Client: The target is an MPN domain-containing protein from Bacillota: MKKNANNTLPAKRVDVVSLKMVREGSFLYGGRRVCTPVDAVEIMRRFLEDIDREVFAIACLNTKNEPLCVSVVSLGTLSSTTVHPREVFKVALLANAASVIIFHNHPSGDPSPSSEDKSITKRLSEAGELLGISVLDHVVIGSGGRFTSFKEAGLFR

The starting minibinder is: SAELEATDDSARLDLRMIAYLKARYKKEKSKKLRKKMRDFIKETEADAEALYEKGKKLAGPGYKVGQ

The two are predicted to dock like this:
């Protein structure tokens, strides 16, 4: 144990690190900017409608609200333990996103938000505020073209 | 391995997120937001530690984040 070490401390080692993203595929988005909940649904509907399990995904947007990328964050039952703000925003940081839209589906086909959906949305919105990456909406995708936008439903400020 | 690479990537992102939040914390004046930032930092530090321990199990005792 060092005594009176403050005046003799060596130079601080600074690590140089790097990160990377791997592109898994791509698709053409029929719009350009995401201005409405319908625009957001068009990003993800083909991936999340009518599947047999819950999937949580995000779309990362630039400052013009144009999609940069989409990513699946979690497979399986949606809960606060399977969807963590750290995991959502790790993707957003790598994408240099200005904002995100979060999505998930209900295999039942009913897009009505659960209390867990509301809790997760609040946690993610608060984390986005801290990180300077806005959560613009949460869209729950059901069946038959049905969806619920938290913003439209007055569940999102 | 794919699992080791994913574990290491997550740990590196945790460290980047912590550094980013600490810089924002230094400039934040709201007592309420500063508390939320501290809580988020603590949770992320705990996650980074858990990922580091997982990396050691996957790669052996010489494991370092980012290598």
């Amino acid at each position: 144990m060092k005594k009176n070490a403050n005046n003799t401390l060596p130079a601080k080692r600074v690590d140089v690190v790097s990160l990377k993203m791997v592109r898994e595929g791509s698709f053409l988005y029929g719009g350009r900017r995401v201005c409405t909940p319908v625009d957001a649904v068009e990003i993800m509907r083909r991936f999340l409608e009518d599947i047999d399990r819950e999937v949580f995904a995000i779309a990362c947007l630039n400052t013009k609200n144009e999609p940069l990328c989409v990513s699946v964050v979690s497979l399986g039952t949606l809960s606060s333990t399977t969807v963590h703000p750290r995991e959502v925003f790790k993707v957003a940081l790598l994408a240099n996103a200005a904002s995100v839209i979060i999505f998930h589906n209900h295999p039942s086909g009913d897009p009505s938000p659960s209390s867990e959906d509301k809790s997760i949305t609040k946690r993610l919105s608060e984390a986005g505020e801290l990180l300077g990456i806005s959560v613009l909406d949460h869209v729950v995708i059901g069946s038959g073209g049905r969806f619920t936008s938290f913003k439209e439903a007055g569940l999102f400020r | 391995s794919a699992e080791l690479e994913a574990t290491d990537d997550s740990a590196r992102l945790d460290l980047r997120m912590i550094a980013y939040l600490k810089a924002r914390y230094k400039k934040e004046k709201s007592k309420k937001l500063r508390k939320k930032m501290r809580d988020f930092i603590k949770e992320t530090e705990a996650d980074a530690e858990a990922l580091y321990e997982k990396g050691k199990k996957l790669a052996g005792p010489g494991y370092k984040v980012g290598q």

Consultant: Every structure and every shift in binding here is a prediction, not a measurement.

Client: Do the binder changes R12->L and T44->I raise, lower, or preserve predicted binding?

Consultant: They raise it. On helix 1, L12 keeps arginine's contact with target L19 but gives up a hydrogen bond to the backbone of target S18. On helix 2, I44 only grazes target R86, where threonine packed against it. Meanwhile, binder F40 reaches target L131, and binder E43 gains a salt bridge to target R86. Those indirect gains may explain the result, though neither change can be credited alone. Both enter the baseline.

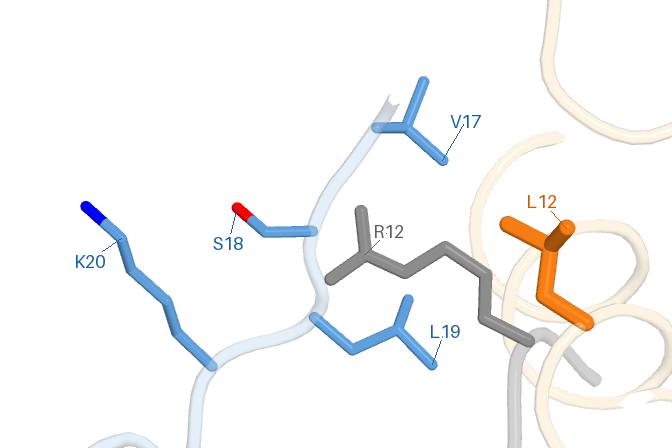
R12->L near target V17, S18, L19 and K20, with the old side chain gray, the new one orange and target residues blue. The close-ups each come from a single predicted structure, whose polar contacts are dashed; the text counts only contacts that most of the models share.

Client: Would ordering D9->F with L33->F be expected to give me a better binder?

Consultant: No, a far worse one. In the baseline, D9 brushes target L19 and L33 brushes target L130. The mutant cannot be placed reliably on the target, so there are no new contacts to show which ring causes trouble.

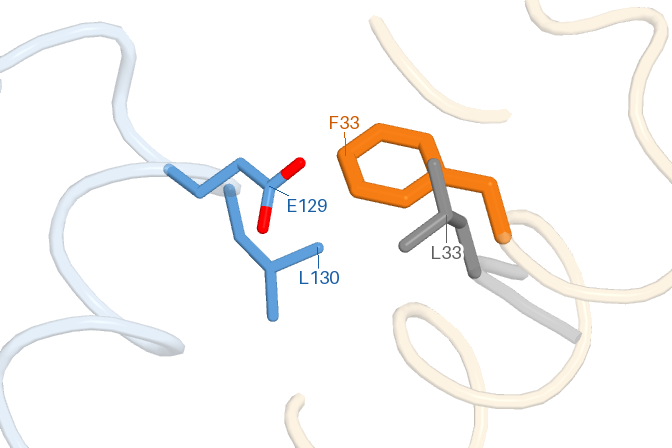
L33->F beside target E129 and L130.

Client: True or false: with D9->L alone, the mutant is predicted to bind less tightly than the baseline.

Consultant: True, far less tightly. Leucine might seem a natural partner for target L19, yet no dependable binding arrangement emerges. Aspartate's marginal contact doesn't explain this, although both hydrophobic replacements at binder position 9 accompany a large loss.

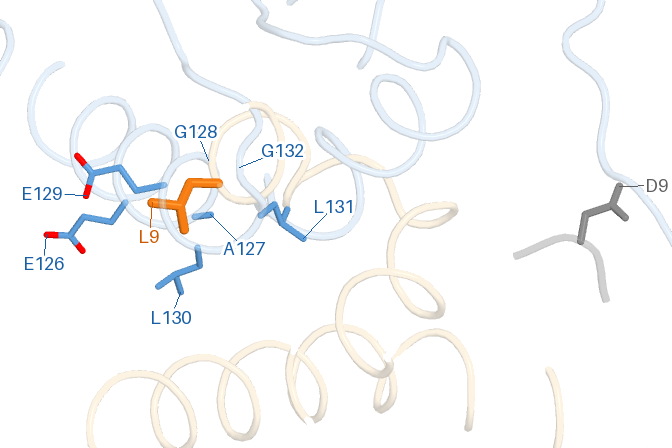
D9->L, with the mutant laid onto the baseline pose and target residues E126 through G132 drawn.

Client: Would swapping the baseline for the mutant with L12->I and L33->F improve our hit?

Consultant: No, it's a predicted setback. I12 touches target L19 as leucine did, and F33 rests against target E129, replacing a faint contact with target L130. However, binder L13 loses target L94. The lost hydrophobic contact may matter, as may isoleucine's weaker preference for helices, but the two changes aren't separated.

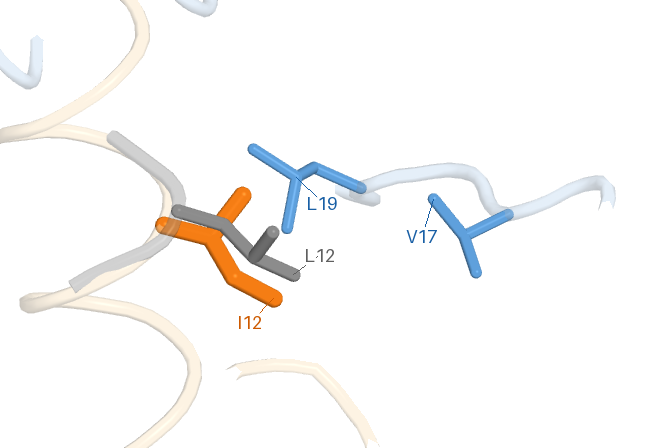
L12->I beside target V17 and L19.

Client: Can you tell me whether F40->Y with A46->I improves or worsens binding?

Consultant: It greatly worsens predicted binding. Binder F40 nestles among target P85, R86, A127, L130 and L131, while binder A46 has no consistent partner. The mutant's placement is uncertain. Tyrosine may be pushing a polar hydroxyl into a largely hydrophobic site, though I46 could also contribute.

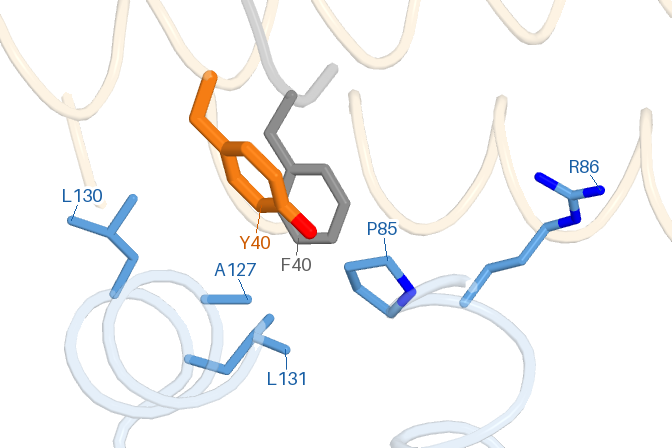
F40->Y among target P85, R86, A127, L130 and L131.

Client: Does R24->D raise, lower, or preserve binding?

Consultant: It lowers predicted binding sharply. Binder R24 donates a hydrogen bond to the backbone of target L130 and lies against target L131. Aspartate is much shorter and cannot donate that bond, which plausibly explains why the mutant finds no convincing fit.

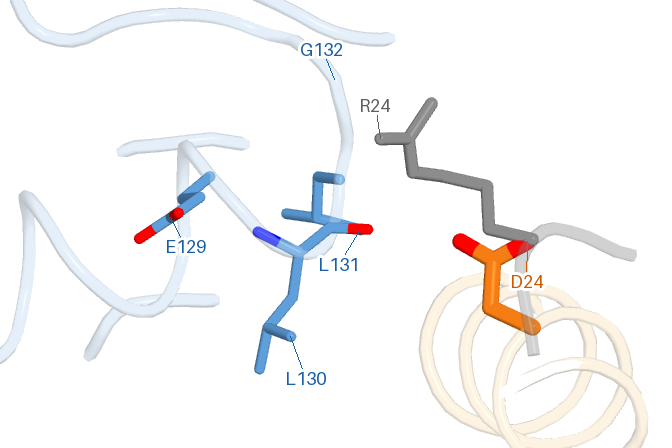
R24->D near target E129, L130, L131 and G132.

Client: Would ordering R16->V with Y20->I give me a better binder than I have now?

Consultant: No, a worse one is expected. Binder R16 hydrogen-bonds to the backbone of target L93, while binder Y20 both bonds to the backbone of target L131 and packs against that residue. Valine and isoleucine side chains cannot form such bonds. That is a possible cause, but the mutant's geometry is too uncertain to confirm it.

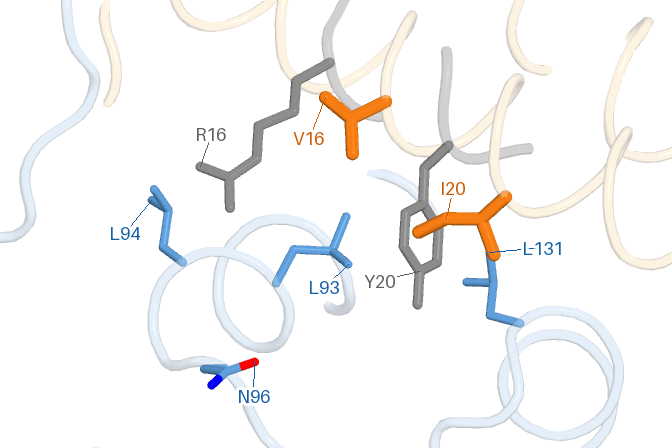
Y20->I and R16->V near target L93, L94, N96 and L131.

Client: True or false: the M37->F mutant binds less tightly than the baseline.

Consultant: False; it is predicted to bind far more tightly. Both side chains reach from helix 2 to target L130, but a broad, rigid ring may cover that leucine better than flexible methionine. Elsewhere, binder L13 gains target L93, and binder M17 trades target F89 for L131. Binder Y20 loses its backbone hydrogen bond, and binder R24 its packing with target L131. F37 joins the baseline.

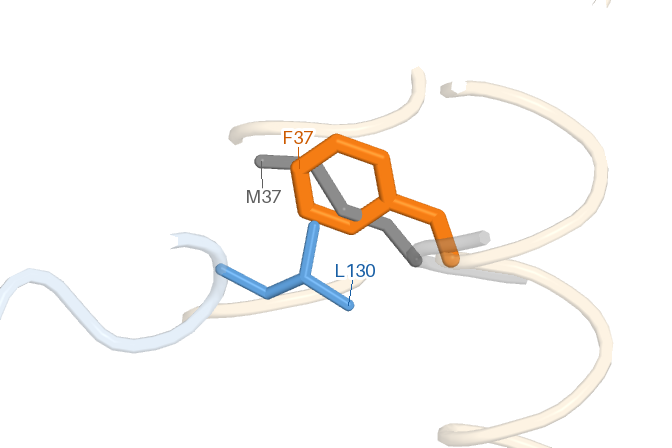
M37->F beside target L130.

Client: Would swapping this baseline for the mutant with R16->M and R24->S improve our hit?

Consultant: No, it's a large computed setback. Binder R16 now lies against target L93, and binder R24 hydrogen-bonds to the backbones of target E129 and L130. Methionine could conceivably keep the packing, but serine is probably too short for those bonds. No trustworthy complex emerges to settle it.

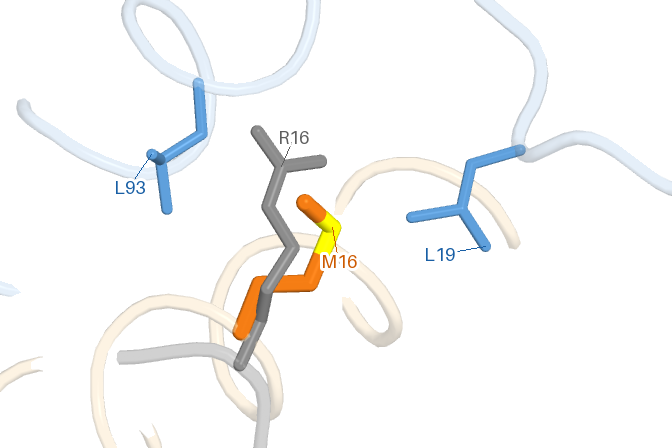
R16->M near target L19 and L93, with the mutant laid onto the baseline pose.

Client: Can you tell me whether D9->P with L12->F improves or worsens binding?

Consultant: It worsens modelled binding severely. Binder D9 only skims target L19 and K20, and binder L12 now lacks a steady partner, so contacts explain little. The mutant has no reliable placement. Proline lacks the backbone hydrogen that helices depend on and may disturb helix 1, although the other replacements of D9 fare badly too.

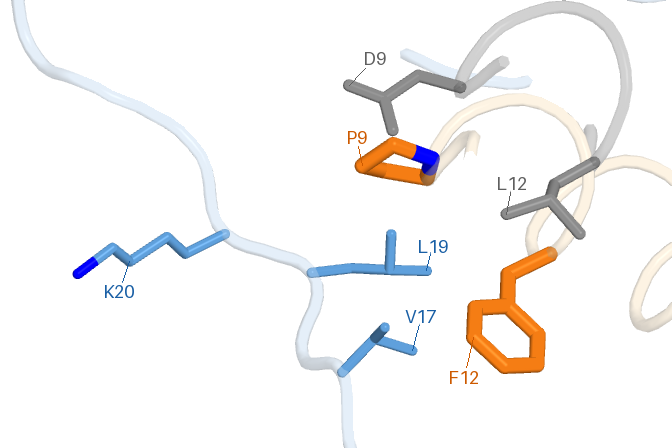
L12->F and D9->P near target V17, L19 and K20.

Client: Tell me whether E5->W raises, lowers, or preserves binding.

Consultant: It lowers predicted binding a great deal. Neither glutamate nor tryptophan makes a lasting target contact from this early part of helix 1. Binder M17 regains target F89 and binder L13 loses target L93, but these small rearrangements don't account for the drop.

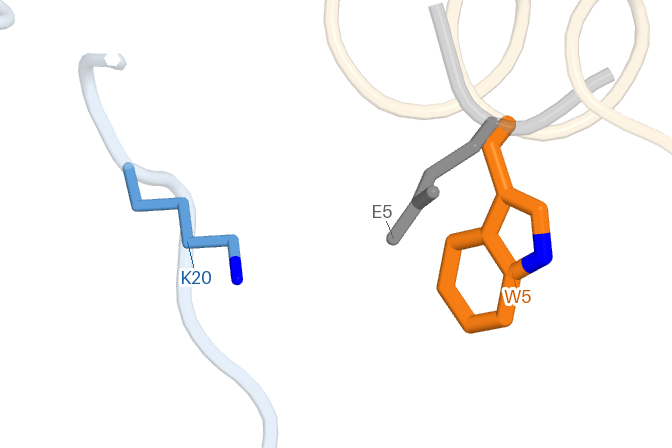
E5->W with target K20.

Client: Would ordering D47->M get me a better binder?

Consultant: No, a much worse one by prediction. On helix 2, D47 forms salt bridges with target R86 and K90, despite sitting near the negative target E87. Methionine packs against target H84 and R86 but has no charge to pair. Binder K36 also loses its salt bridge to target E126, and a new bridge from binder D14 to target R86 apparently cannot compensate.

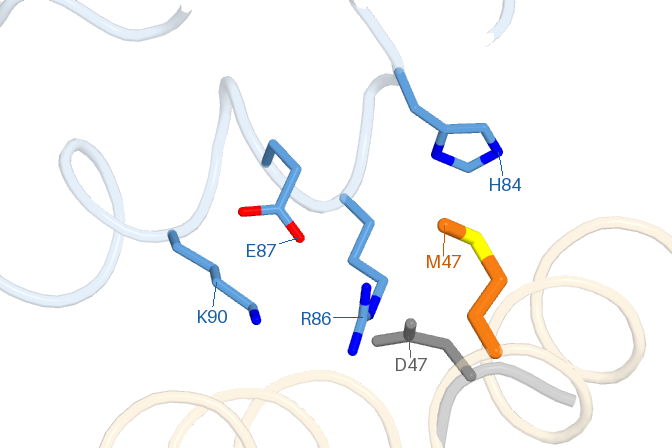
D47->M among target H84, R86, E87 and K90.

Client: True or false: the mutant with D14->Y and Y20->M binds less tightly than the baseline.

Consultant: True, and the predicted loss is large. Y14 hydrogen-bonds to target R86 and E87 and lies along target R86 and K90, but aspartate's salt bridge to that lysine is gone. So is the one from binder D47. M20 contacts target L93 where tyrosine touched target L131. Losing both bridges to target K90 may be the main cost, though neither change is isolated.

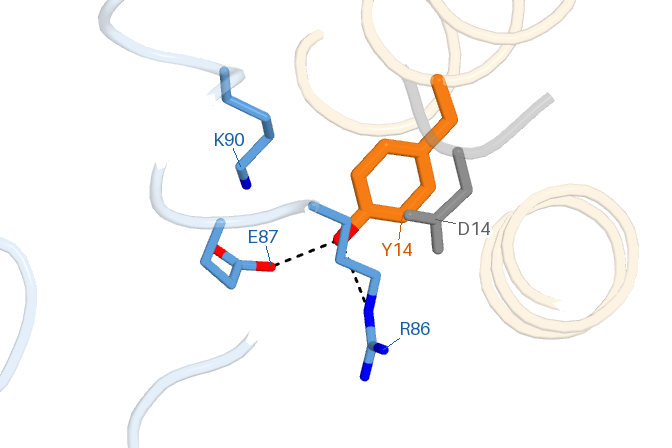
D14->Y beside target R86, E87 and K90.

Client: Would replacing the baseline with the L13->A mutant improve our hit?

Consultant: No, it's a major predicted setback. Binder L13 spans target L19, K90, L93 and L94, whereas alanine reaches only K90. The binder shifts, and its S10, D14 and M17 all lose interactions with that lysine, although new contacts form, including a hydrogen bond from binder S10 to target E87. Leucine's bulk seems to hold helix 1 in position.

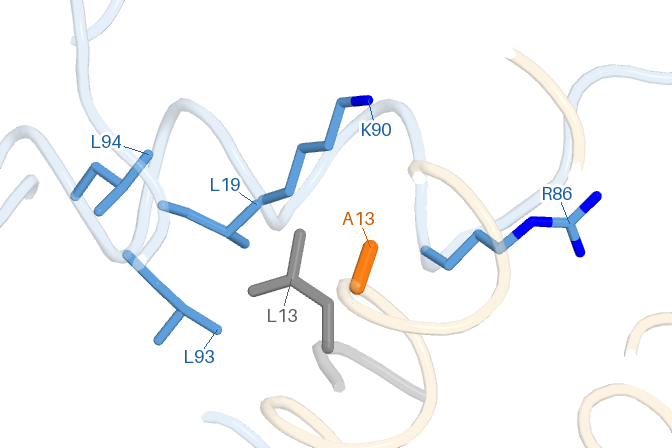
L13->A among target L19, R86, K90, L93 and L94.

Client: Can you tell me whether Y20->Q with E43->D improves or worsens binding?

Consultant: It improves predicted binding. Q20 replaces tyrosine's packing against target L131 with a hydrogen bond to its backbone, and the shorter D43 keeps the salt bridge to target R86. As the binder shifts, its M17, R24 and I44 gain contacts with target F89, L131 and R86 respectively, while its L13 loses target L93. Either change could be responsible, and both enter the baseline.

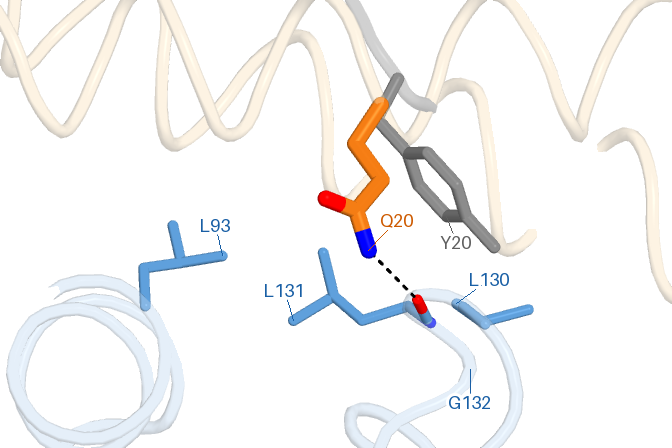
Y20->Q near target L93, L130, L131 and G132.

Client: Does M17->L with R24->E raise, lower, or preserve binding?

Consultant: It lowers computed binding steeply. Binder M17 threads among target R86, F89, K90, L93 and L131, where branched leucine may fit poorly. Glutamate cannot donate the hydrogen bonds that binder R24 makes to the backbones of target E129 and L130. Both explanations are tentative, since the mutant has no well-defined position.

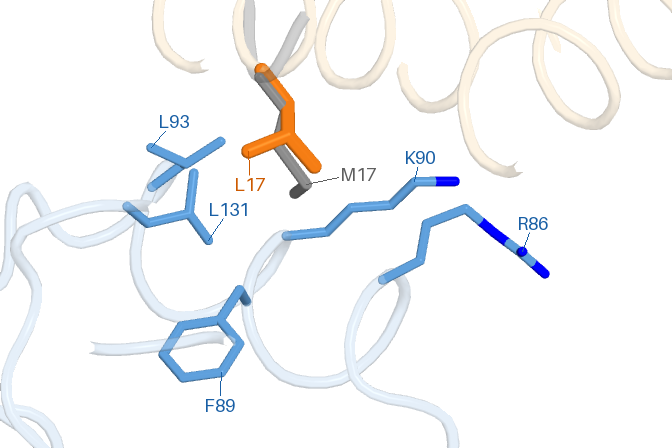
M17->L among target R86, F89, K90, L93 and L131, with the mutant laid onto the baseline pose.

Client: Would ordering D47->E give me a better binder?

Consultant: No, it's predicted to be worse. Glutamate keeps the packing against target R86 and the salt bridges to target R86 and K90, and it even avoids the close approach to target E87. The contacts don't explain the loss.

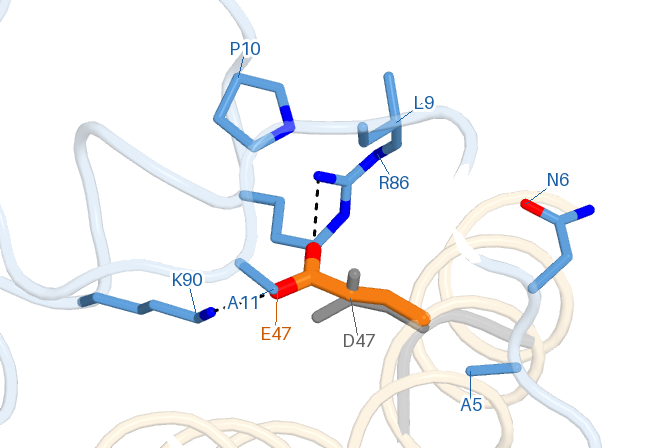
D47->E, with the baseline binder laid onto the mutant's pose and target A5, N6, L9, P10, A11, R86 and K90 drawn.

Client: Which design comes out best overall?

Consultant: The one carrying R12->L, Y20->Q, M37->F, E43->D and T44->I. It is predicted to bind far better than the start, with a confidently modelled interface. Its sequence is: SAELEATDDSALLDLRMIAQLKARYKKEKSKKLRKKFRDFIKDIEADAEALYEKGKKLAGPGYKVGQ

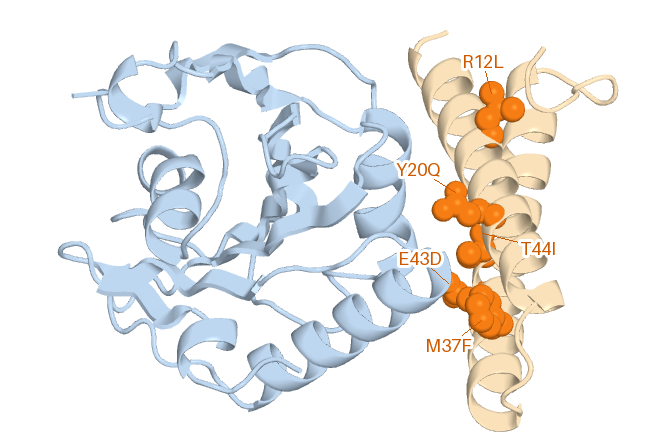
The final complex, with the target pale blue, the binder pale orange and side chains that differ from the start as orange spheres.

Client: What does this target want from a binder?

Consultant: The predictions favor hydrophobic coverage of two target helices. Binder L13 and M17 cover the patch around target F89, K90, L93 and L94, while binder L21, F37 and F40 gather around target L130 and L131. Single changes support leucine over alanine at 13 and phenylalanine over methionine at 37.

They also favor acidic side chains facing target R86 and K90, supplied by binder D14, D43 and D47, with aspartate preferred to glutamate at 47. At the ends of the target helices, backbone oxygens suit long hydrogen-bond donors such as binder R16, Q20 and R24.

In the binder, the predictions argue against shrinking L13, removing the charge at 47, or replacing R24, and, less directly, against tyrosine at 14 or 40. They also favor keeping E5 and D9: even residues that hardly meet the target can be costly to make hydrophobic.